# Reading an antibody interface with an aldehyde-activating protein

The starting design is an antibody Fv that meets its target, an aldehyde-activating protein from Pseudomonadota, with loops from both chains.

Target: MLNASCHCGNIQLTIPKPESLTSCNCSICHRLAALWGNYPPQDVLLNIGQGGTEIYSHGDEYIHFHRCRKCGCTTHYTLTEKAGREKTAVNFRMVDPAAAQDIKVRRFDGADTWTFIDE

Starting design: VH: EVQLVESGGGLVKPGGSLRLSCAASGFTFSDKAMHWVRQTPEKRLEWVATITKDGSKTYFPDSVKGRFTISRDNAKNSLYLQMNSLRAEDTAVYYCARLNHNDYGTSDNRVDVWGQGTTVTVSS VL: DIVMTQTPLSLSVTPGQPASISCKSSQRLLGFAGLDSLNWYLQKPGQSPQLLIYYADVRESGVPDRFSGSGSGTDFTLKISRVEAEDVGVYYCMQQVRFPLTFGGGTKVEIK

This is the structural model for those sequences.
Amino acid sequence: MLNASCHCGNIQLTIPKPESLTSCNCSICHRLAALWGNYPPQDVLLNIGQGGTEIYSHGDEYIHFHRCRKCGCTTHYTLTEKAGREKTAVNFRMVDPAAAQDIKVRRFDGADTWTFIDE
Amino acid sequence: EVQLVESGGGLVKPGGSLRLSCAASGFTFSDKAMHWVRQTPEKRLEWVATITKDGSKTYFPDSVKGRFTISRDNAKNSLYLQMNSLRAEDTAVYYCARLNHNDYGTSDNRVDVWGQGTTVTVSS
Amino acid sequence: DIVMTQTPLSLSVTPGQPASISCKSSQRLLGFAGLDSLNWYLQKPGQSPQLLIYYADVRESGVPDRFSGSGSGTDFTLKISRVEAEDVGVYYCMQQVRFPLTFGGGTKVEIK
């Protein structure tokens, strides 16, 4: 199991080690500099402190991006009801780099072709 | 209504060249990556080219790489496939196809709309 | 390259009976968000391919509910609960994980 947290510790997640991370180049993921580990929601143990969370959603609103209300880190996203399915993606920028250094990163062209590239 | 219409197919001799066009309507063409897919006489479907929404990157399988080029004119809502050094195995119905995709979300992204196709026959 | 293998090559089905088509990939089809990037298409006689199912199990709008997709990883199935005359054609699976985009060889469905 791996631990992830926002910078101030308000949001904490406990997750299994994934087979790979996704680096997406779409406009929001580029700005977040995020690395996504994808999970069934039941595999993610989420603890939200008293600082609370905020949600950002844009465009077709298929995704809720969750961030710490105190320090602003985007820690994970969830799919909305519009997506018709449940997934939680954890931002591995919230995981200690040493704990995640051996996890394969797959590059995804979310901005254009909707395919993994350079594989 | 989303519509893709291919043109420019015909009969050409081996070693020849042909340029296909695809006219798009009913959606914002400049927001979508586009594909060319061909169907052989044996009814196999083969992907042959992809172009990004701004035309900055193109992708090809090894079977056509170096012989085919893909381009687009977003002002004219048009997609093109230039085919050079044609071979008998390039004989097929050529479809343009849209990737339905939004950059700012992770919506239901899929290749959803195909044109009616244009036939290319390469024979001596 | 991801090789897509469809079985059977053809089906002859009595009207009103079920049909099942298999698509196997040489590698897991892990797409964005860990979703299986596997599409099913039907090409009716004289027509271009039309999308039926995407992400392995999501029906495209307007597709009858007698069509269903299932499976994960490398093994995927398209089922038609009761085959109708309008379902005749060639069915293809396609992976949208990475280039080259690849299709199954097709399964021809006929009414007997």

All structures and binding outcomes here come from computational prediction, not measurement. Numbering is sequential along each chain. Binder residues are marked heavy or light; unmarked residues are the target's.

Both chains grip the target loop from G110 to F116. Heavy CDR3 also reaches H58 through I63, while light F32 nestles among C24, Y77, F108 and W114.

## Around T113 and heavy CDR3

Trial 1 makes heavy T50Q/light Y55L. The threonine grazes T113, and the tyrosine hydrogen-bonds to W114. There is reason to expect that this pair makes binding weaker. Glutamine gains a hydrogen bond to the T113 backbone, but leucine cannot keep the one to W114, and heavy K53 lets go of A111 and D112. These losses probably outweigh the gain.

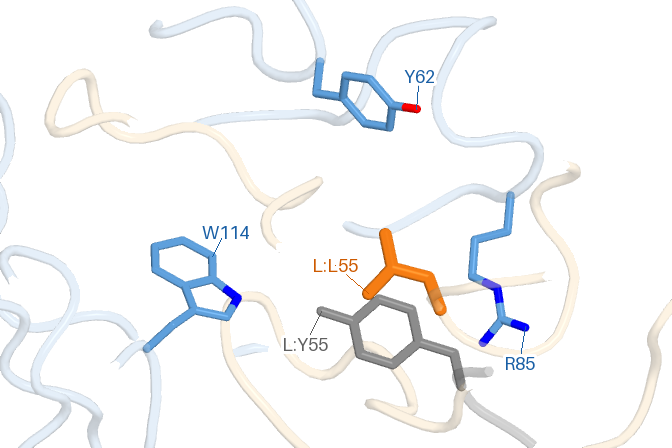
Light Y55L, with the old side chain gray, the new one orange, and target Y62, R85 and W114 blue. Here and below, any dashes link polar atoms that lie close in one sampled model; the discussion ignores those that don't recur across predictions.

Trial 2 is heavy L99W/light L30M. Heavy L99 rests on T113, and the light L30 backbone hydrogen-bonds to R106. Predicted affinity falls sharply relative to the running best. Methionine keeps the backbone bond and tryptophan spreads over T113 to T115, but heavy K53 again loses its hold. The bulky ring may displace the target loop.

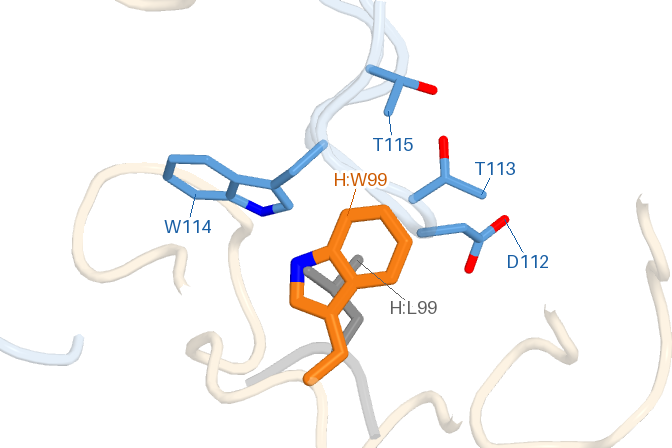
Heavy L99W beside target D112 through T115.

Trial 3 makes heavy Y104R/D108N. The tyrosine lies against H58 and G59; the aspartate touches and hydrogen-bonds to Y62. This variant is predicted to bind more tightly than the running best and is carried forward. Asparagine keeps the Y62 contacts, while arginine sits near the like-charged R31. The contacts do not explain the gain, though a more positive loop may suit the nearby D60.

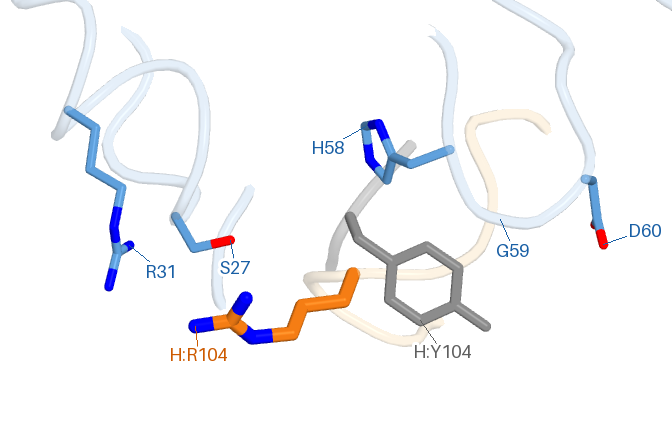
Heavy Y104R with target R31, H58, G59 and D60.

Trial 4 is heavy L99K/light L35D, replacing leucines that lean on T113 and R85 respectively. In the prediction, the pair appears to compromise binding severely. Lysine hydrogen-bonds to the T113 backbone, aspartate only skims R85, and heavy D103 loses C26 and S27. Placing charges in an interface without salt bridges probably costs more in lost hydration than it returns.

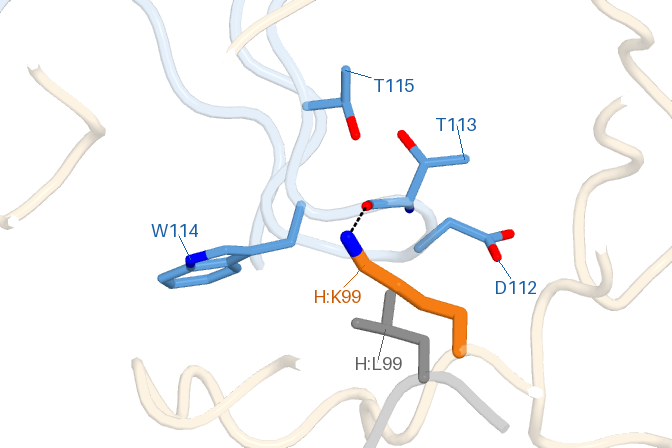
Heavy L99K next to target D112 through T115.

Trial 5 makes heavy T50E/light R98F. The threonine grazes T113, and the arginine lies near the positive R106. The computed effect on binding is strongly unfavorable. Glutamate meets T113 and phenylalanine meets F116 and E119, but heavy K53 loses its A111 bond and light F32 leaves Y77. Both mutations make the binder more negative, which may sit badly with D112 and E119.

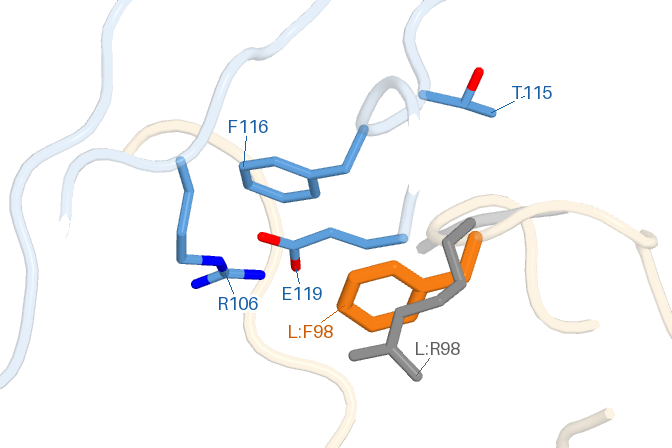
Light R98F among target R106, F116 and E119.

Trial 6 is heavy R104L/light Q96G. The arginine is close to R31; the glutamine brushes W114 and T115. With these, modelled binding comes out much weaker than for the running best. Leucine settles against I28 and H58, and glycine remains marginal. The lost positive charge or a floppier light CDR3 could be responsible.

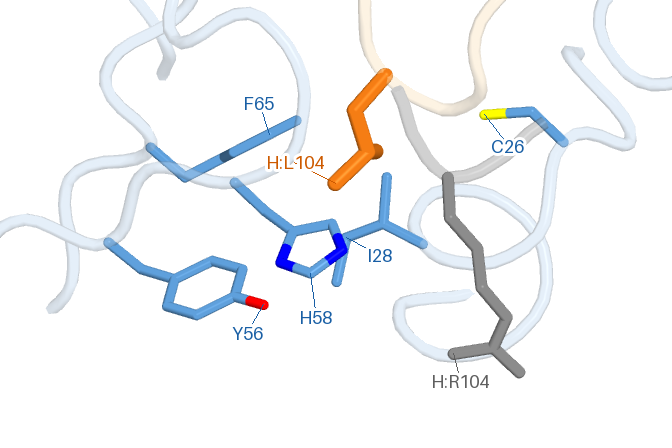
Heavy R104L near target I28 and H58, with the old binder overlaid on the new pose.

## The light loops and the Y62 patch

Trial 7 makes light G34D/F99H. The glycine just reaches N38 and K87, and the phenylalanine covers T113 and T115. There is reason to expect stronger binding, and both mutations join the running best. Aspartate now rests on N38, histidine keeps T113, and the light L30 backbone regains its bond to R106. Filling space beside N38 may help, but neither mutation is tested alone.

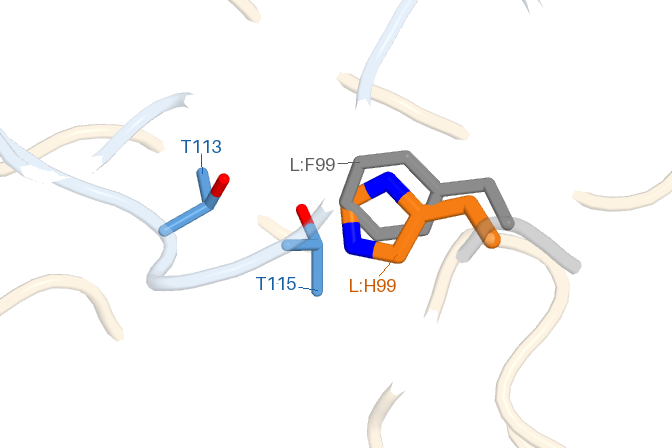
Light F99H facing target T113 and T115.

Trial 8 is heavy S107T/light G31P. The serine's backbone hydrogen-bonds to D60, and the glycine skims F116. Predicted affinity drops far below the running best. Threonine touches W114, while proline finds no lasting partner. Light L30, F32 and D34 lose contacts with R106, I63 and N38 respectively, suggesting that proline's constrained backbone distorts light CDR1.

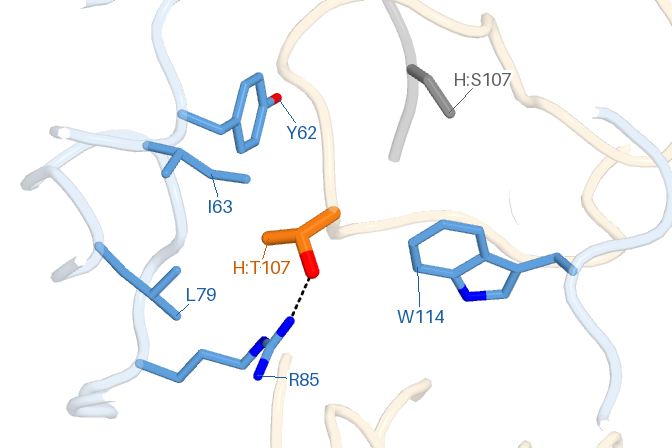
Heavy S107T near target Y62, I63 and W114, with the old binder overlaid on the new pose.

Trial 9 makes light R98H/L101V. Here the arginine, though near R106, lies on F116 and forms a salt bridge with E119; the leucine brushes T115. This variant is expected to bind much less tightly than the running best. Histidine keeps F116 but offers E119 only a hydrogen bond, and valine falls short of T115. Heavy H101 also loses G110 and W114, so the disturbance may spread across both chains.

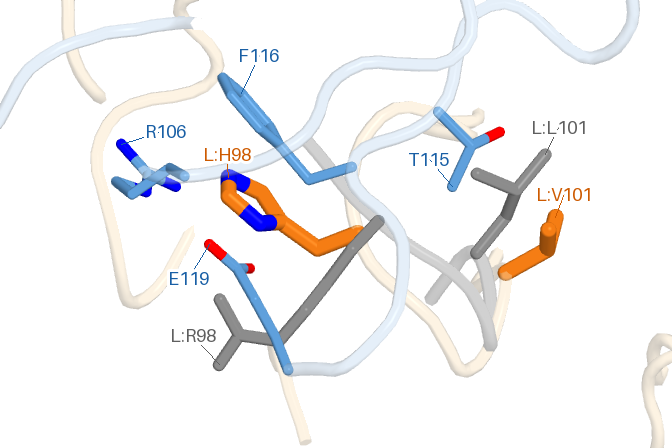
Light R98H/L101V with target R106, T115, F116 and E119.

Trial 10 is heavy T106S/S107L. The threonine grazes G59 and D60, and the old serine bonds to D60 through its backbone. As modelled, the pair appears to boost binding, and it becomes the running best. Heavy S106 touches Y62, and heavy L107 fits among Y62, I63, L79 and W114. Covering this hydrophobic patch is a likely source of the gain; serine or threonine at heavy 107 is probably too short and polar to do so.

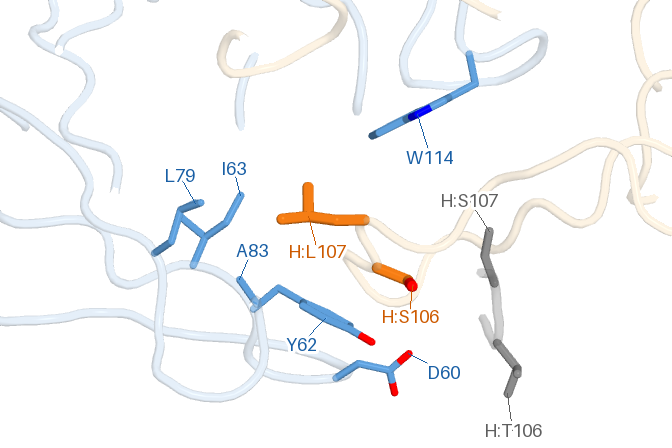
Heavy T106S/S107L with target Y62, I63, L79 and W114, the old binder overlaid on the new pose.

Trial 11 makes light L30V/G31Y. Both old residues brush F116, and the leucine also brushes R106. The predicted effect on binding is strongly unfavorable. Valine stays peripheral, while tyrosine contacts F108, W114 and F116 and hydrogen-bonds to the W114 backbone. These gains do not explain the result. Heavy R104 loses its packing against G59 and D60, so accommodating the ring may shift the binder.

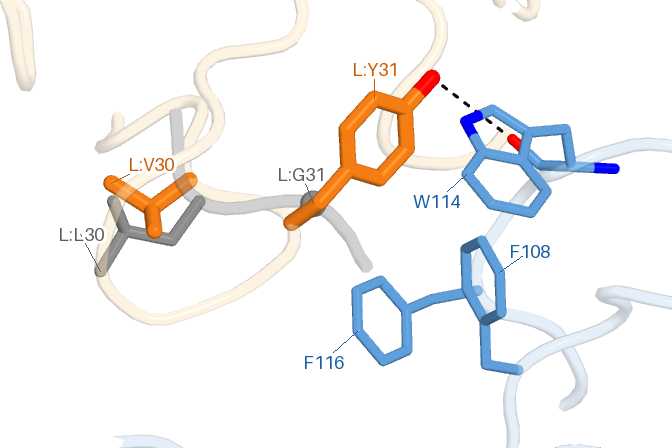
Light L30V/G31Y beside target F108, W114 and F116.

## Along D112, T113 and W114

Trial 12 is heavy A33H/S106Y, replacing small residues that touch T113 and Y62 respectively. Computed binding comes out far weaker than for the running best. Histidine hydrogen-bonds to the D112 backbone, and tyrosine reaches C26, I28, I63 and W114. Heavy K53, however, loses A111 and D112, perhaps because the larger side chains push the target loop away.

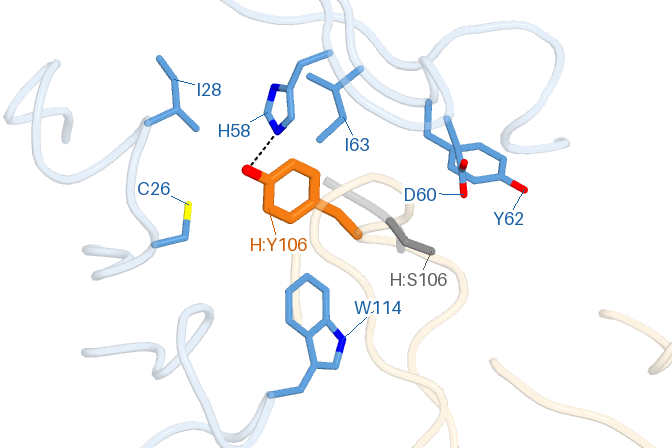
Heavy S106Y among target C26, I28, Y62, I63 and W114.

Trial 13 makes heavy A33N/L99T. Both old side chains rest on T113. There is reason to expect much weaker binding. Asparagine bonds to the D112 backbone, threonine has no stable contact, and heavy K53 disengages. The new hydrogen bond seems a poor trade for nonpolar packing around T113.

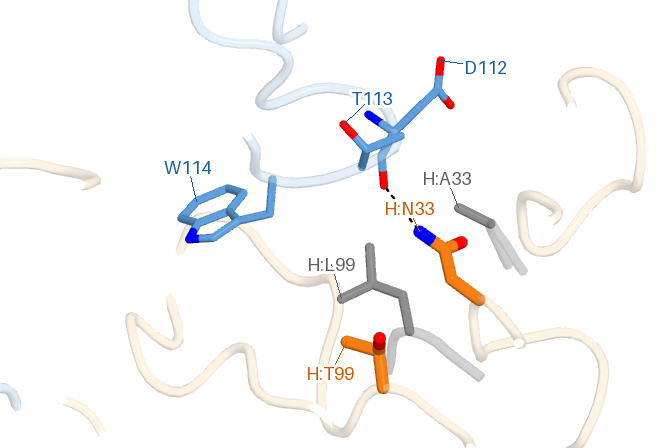
Heavy A33N/L99T beside target D112, T113 and W114.

Trial 14 is heavy L99R/light D34N. The leucine sits on T113; the aspartate touches N38 and bonds to K87 through its backbone. Predicted affinity decreases greatly relative to the running best. Arginine keeps T113 and bonds to the D112 backbone, while asparagine keeps N38 but loses the K87 bond. Heavy A33 leaves T113 and heavy H101 loses its G110 bond, suggesting that a long, charged side chain fits poorly.

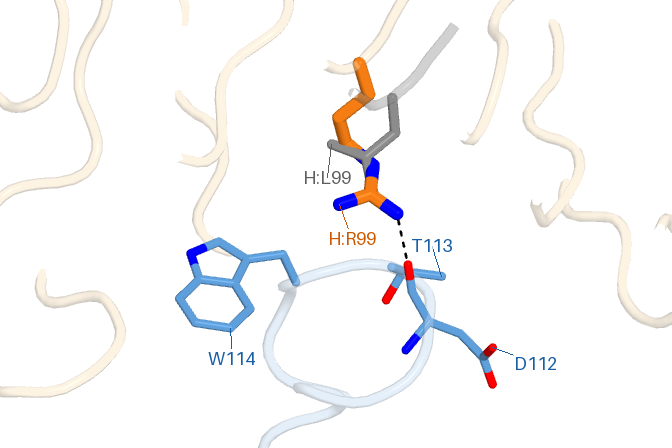
Heavy L99R facing target D112, T113 and W114.

Trial 15 makes heavy S106T/N109F. The serine contacts Y62, and the asparagine contacts W114. This variant is predicted to bind less tightly than the running best. Phenylalanine stays on W114, but threonine only skims Y62. Heavy R104 loses a salt bridge to D60, and heavy H101 its G110 bond, so the added bulk may reshape heavy CDR3.

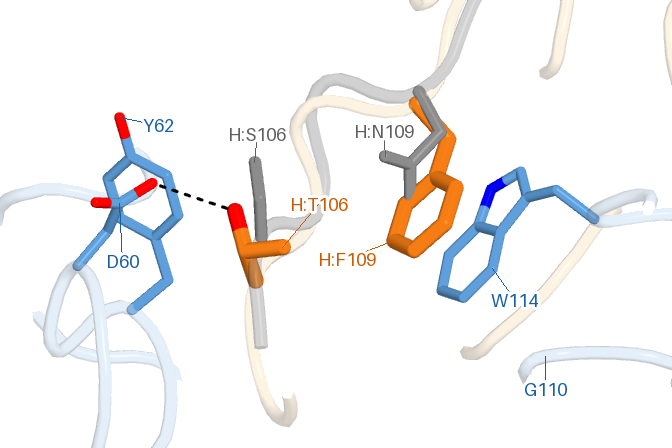
Heavy S106T/N109F with target D60, Y62, G110 and W114.

Trial 16 is heavy L99F/light D34S, again changing the leucine on T113 and the aspartate at N38 and K87. In the prediction, the pair appears to compromise binding badly. Phenylalanine reaches T113 and W114, heavy A33 comes off T113, and serine hardly engages N38 or K87. Crowding at one site, looseness at the other, or both may be responsible.

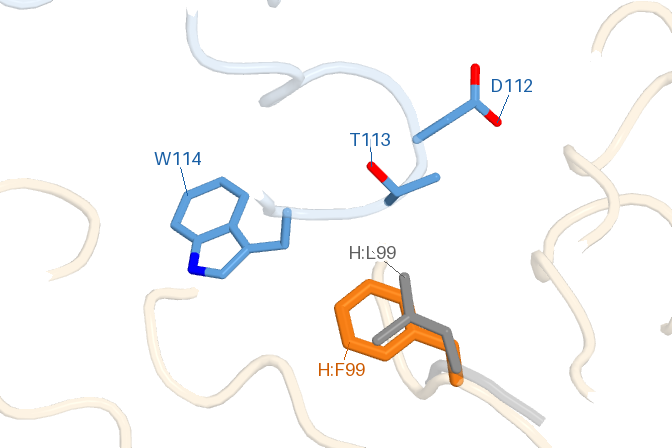
Heavy L99F next to target D112, T113 and W114.

## The whole interface

The overall best design, from trial 10, carries heavy Y104R/T106S/S107L/D108N and light G34D/F99H. Its interface is modelled with confidence, and its predicted binding is far better than the starting design's.

Final design: VH: EVQLVESGGGLVKPGGSLRLSCAASGFTFSDKAMHWVRQTPEKRLEWVATITKDGSKTYFPDSVKGRFTISRDNAKNSLYLQMNSLRAEDTAVYYCARLNHNDRGSLNNRVDVWGQGTTVTVSS VL: DIVMTQTPLSLSVTPGQPASISCKSSQRLLGFADLDSLNWYLQKPGQSPQLLIYYADVRESGVPDRFSGSGSGTDFTLKISRVEAEDVGVYYCMQQVRHPLTFGGGTKVEIK

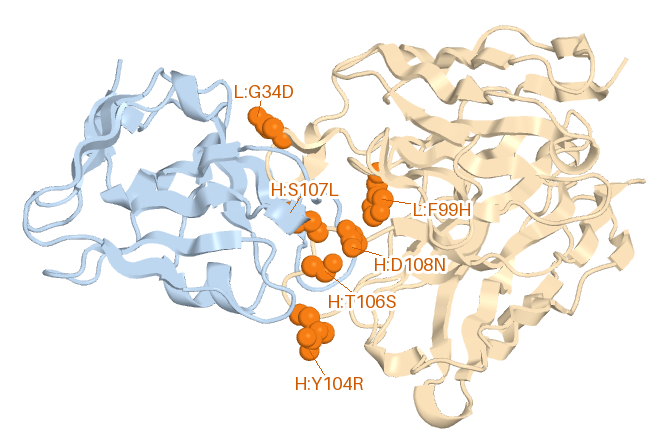
The final complex, with the target pale blue, the binder pale orange and side chains that differ from the start as orange spheres.

Because mutations come in pairs, preferences at single positions are inferences. The predictions favor hydrophobic side chains at W114: leucine at heavy 107, also covering Y62, I63 and L79, and phenylalanine at light 32, reaching Y77 and F108. Around them, they favor heavy R104 paired with D60, small heavy S106 and neutral heavy N108 at Y62, light D34 against N38, and light Y55 hydrogen-bonded to W114. Light R28 and light D57 keep salt bridges to E19 and R85, though neither is varied.

At T113, the predictions favor small heavy A33 and medium-sized, nonpolar heavy L99; every variant with an aromatic, charged or smaller polar residue at heavy 99 fares far worse. They also favor keeping light G31 and light R98. What they disfavor is added bulk or polarity that wins local contacts while breaking the hydrogen bonds from heavy K53 and heavy H101 to the target's G110 to D112 stretch.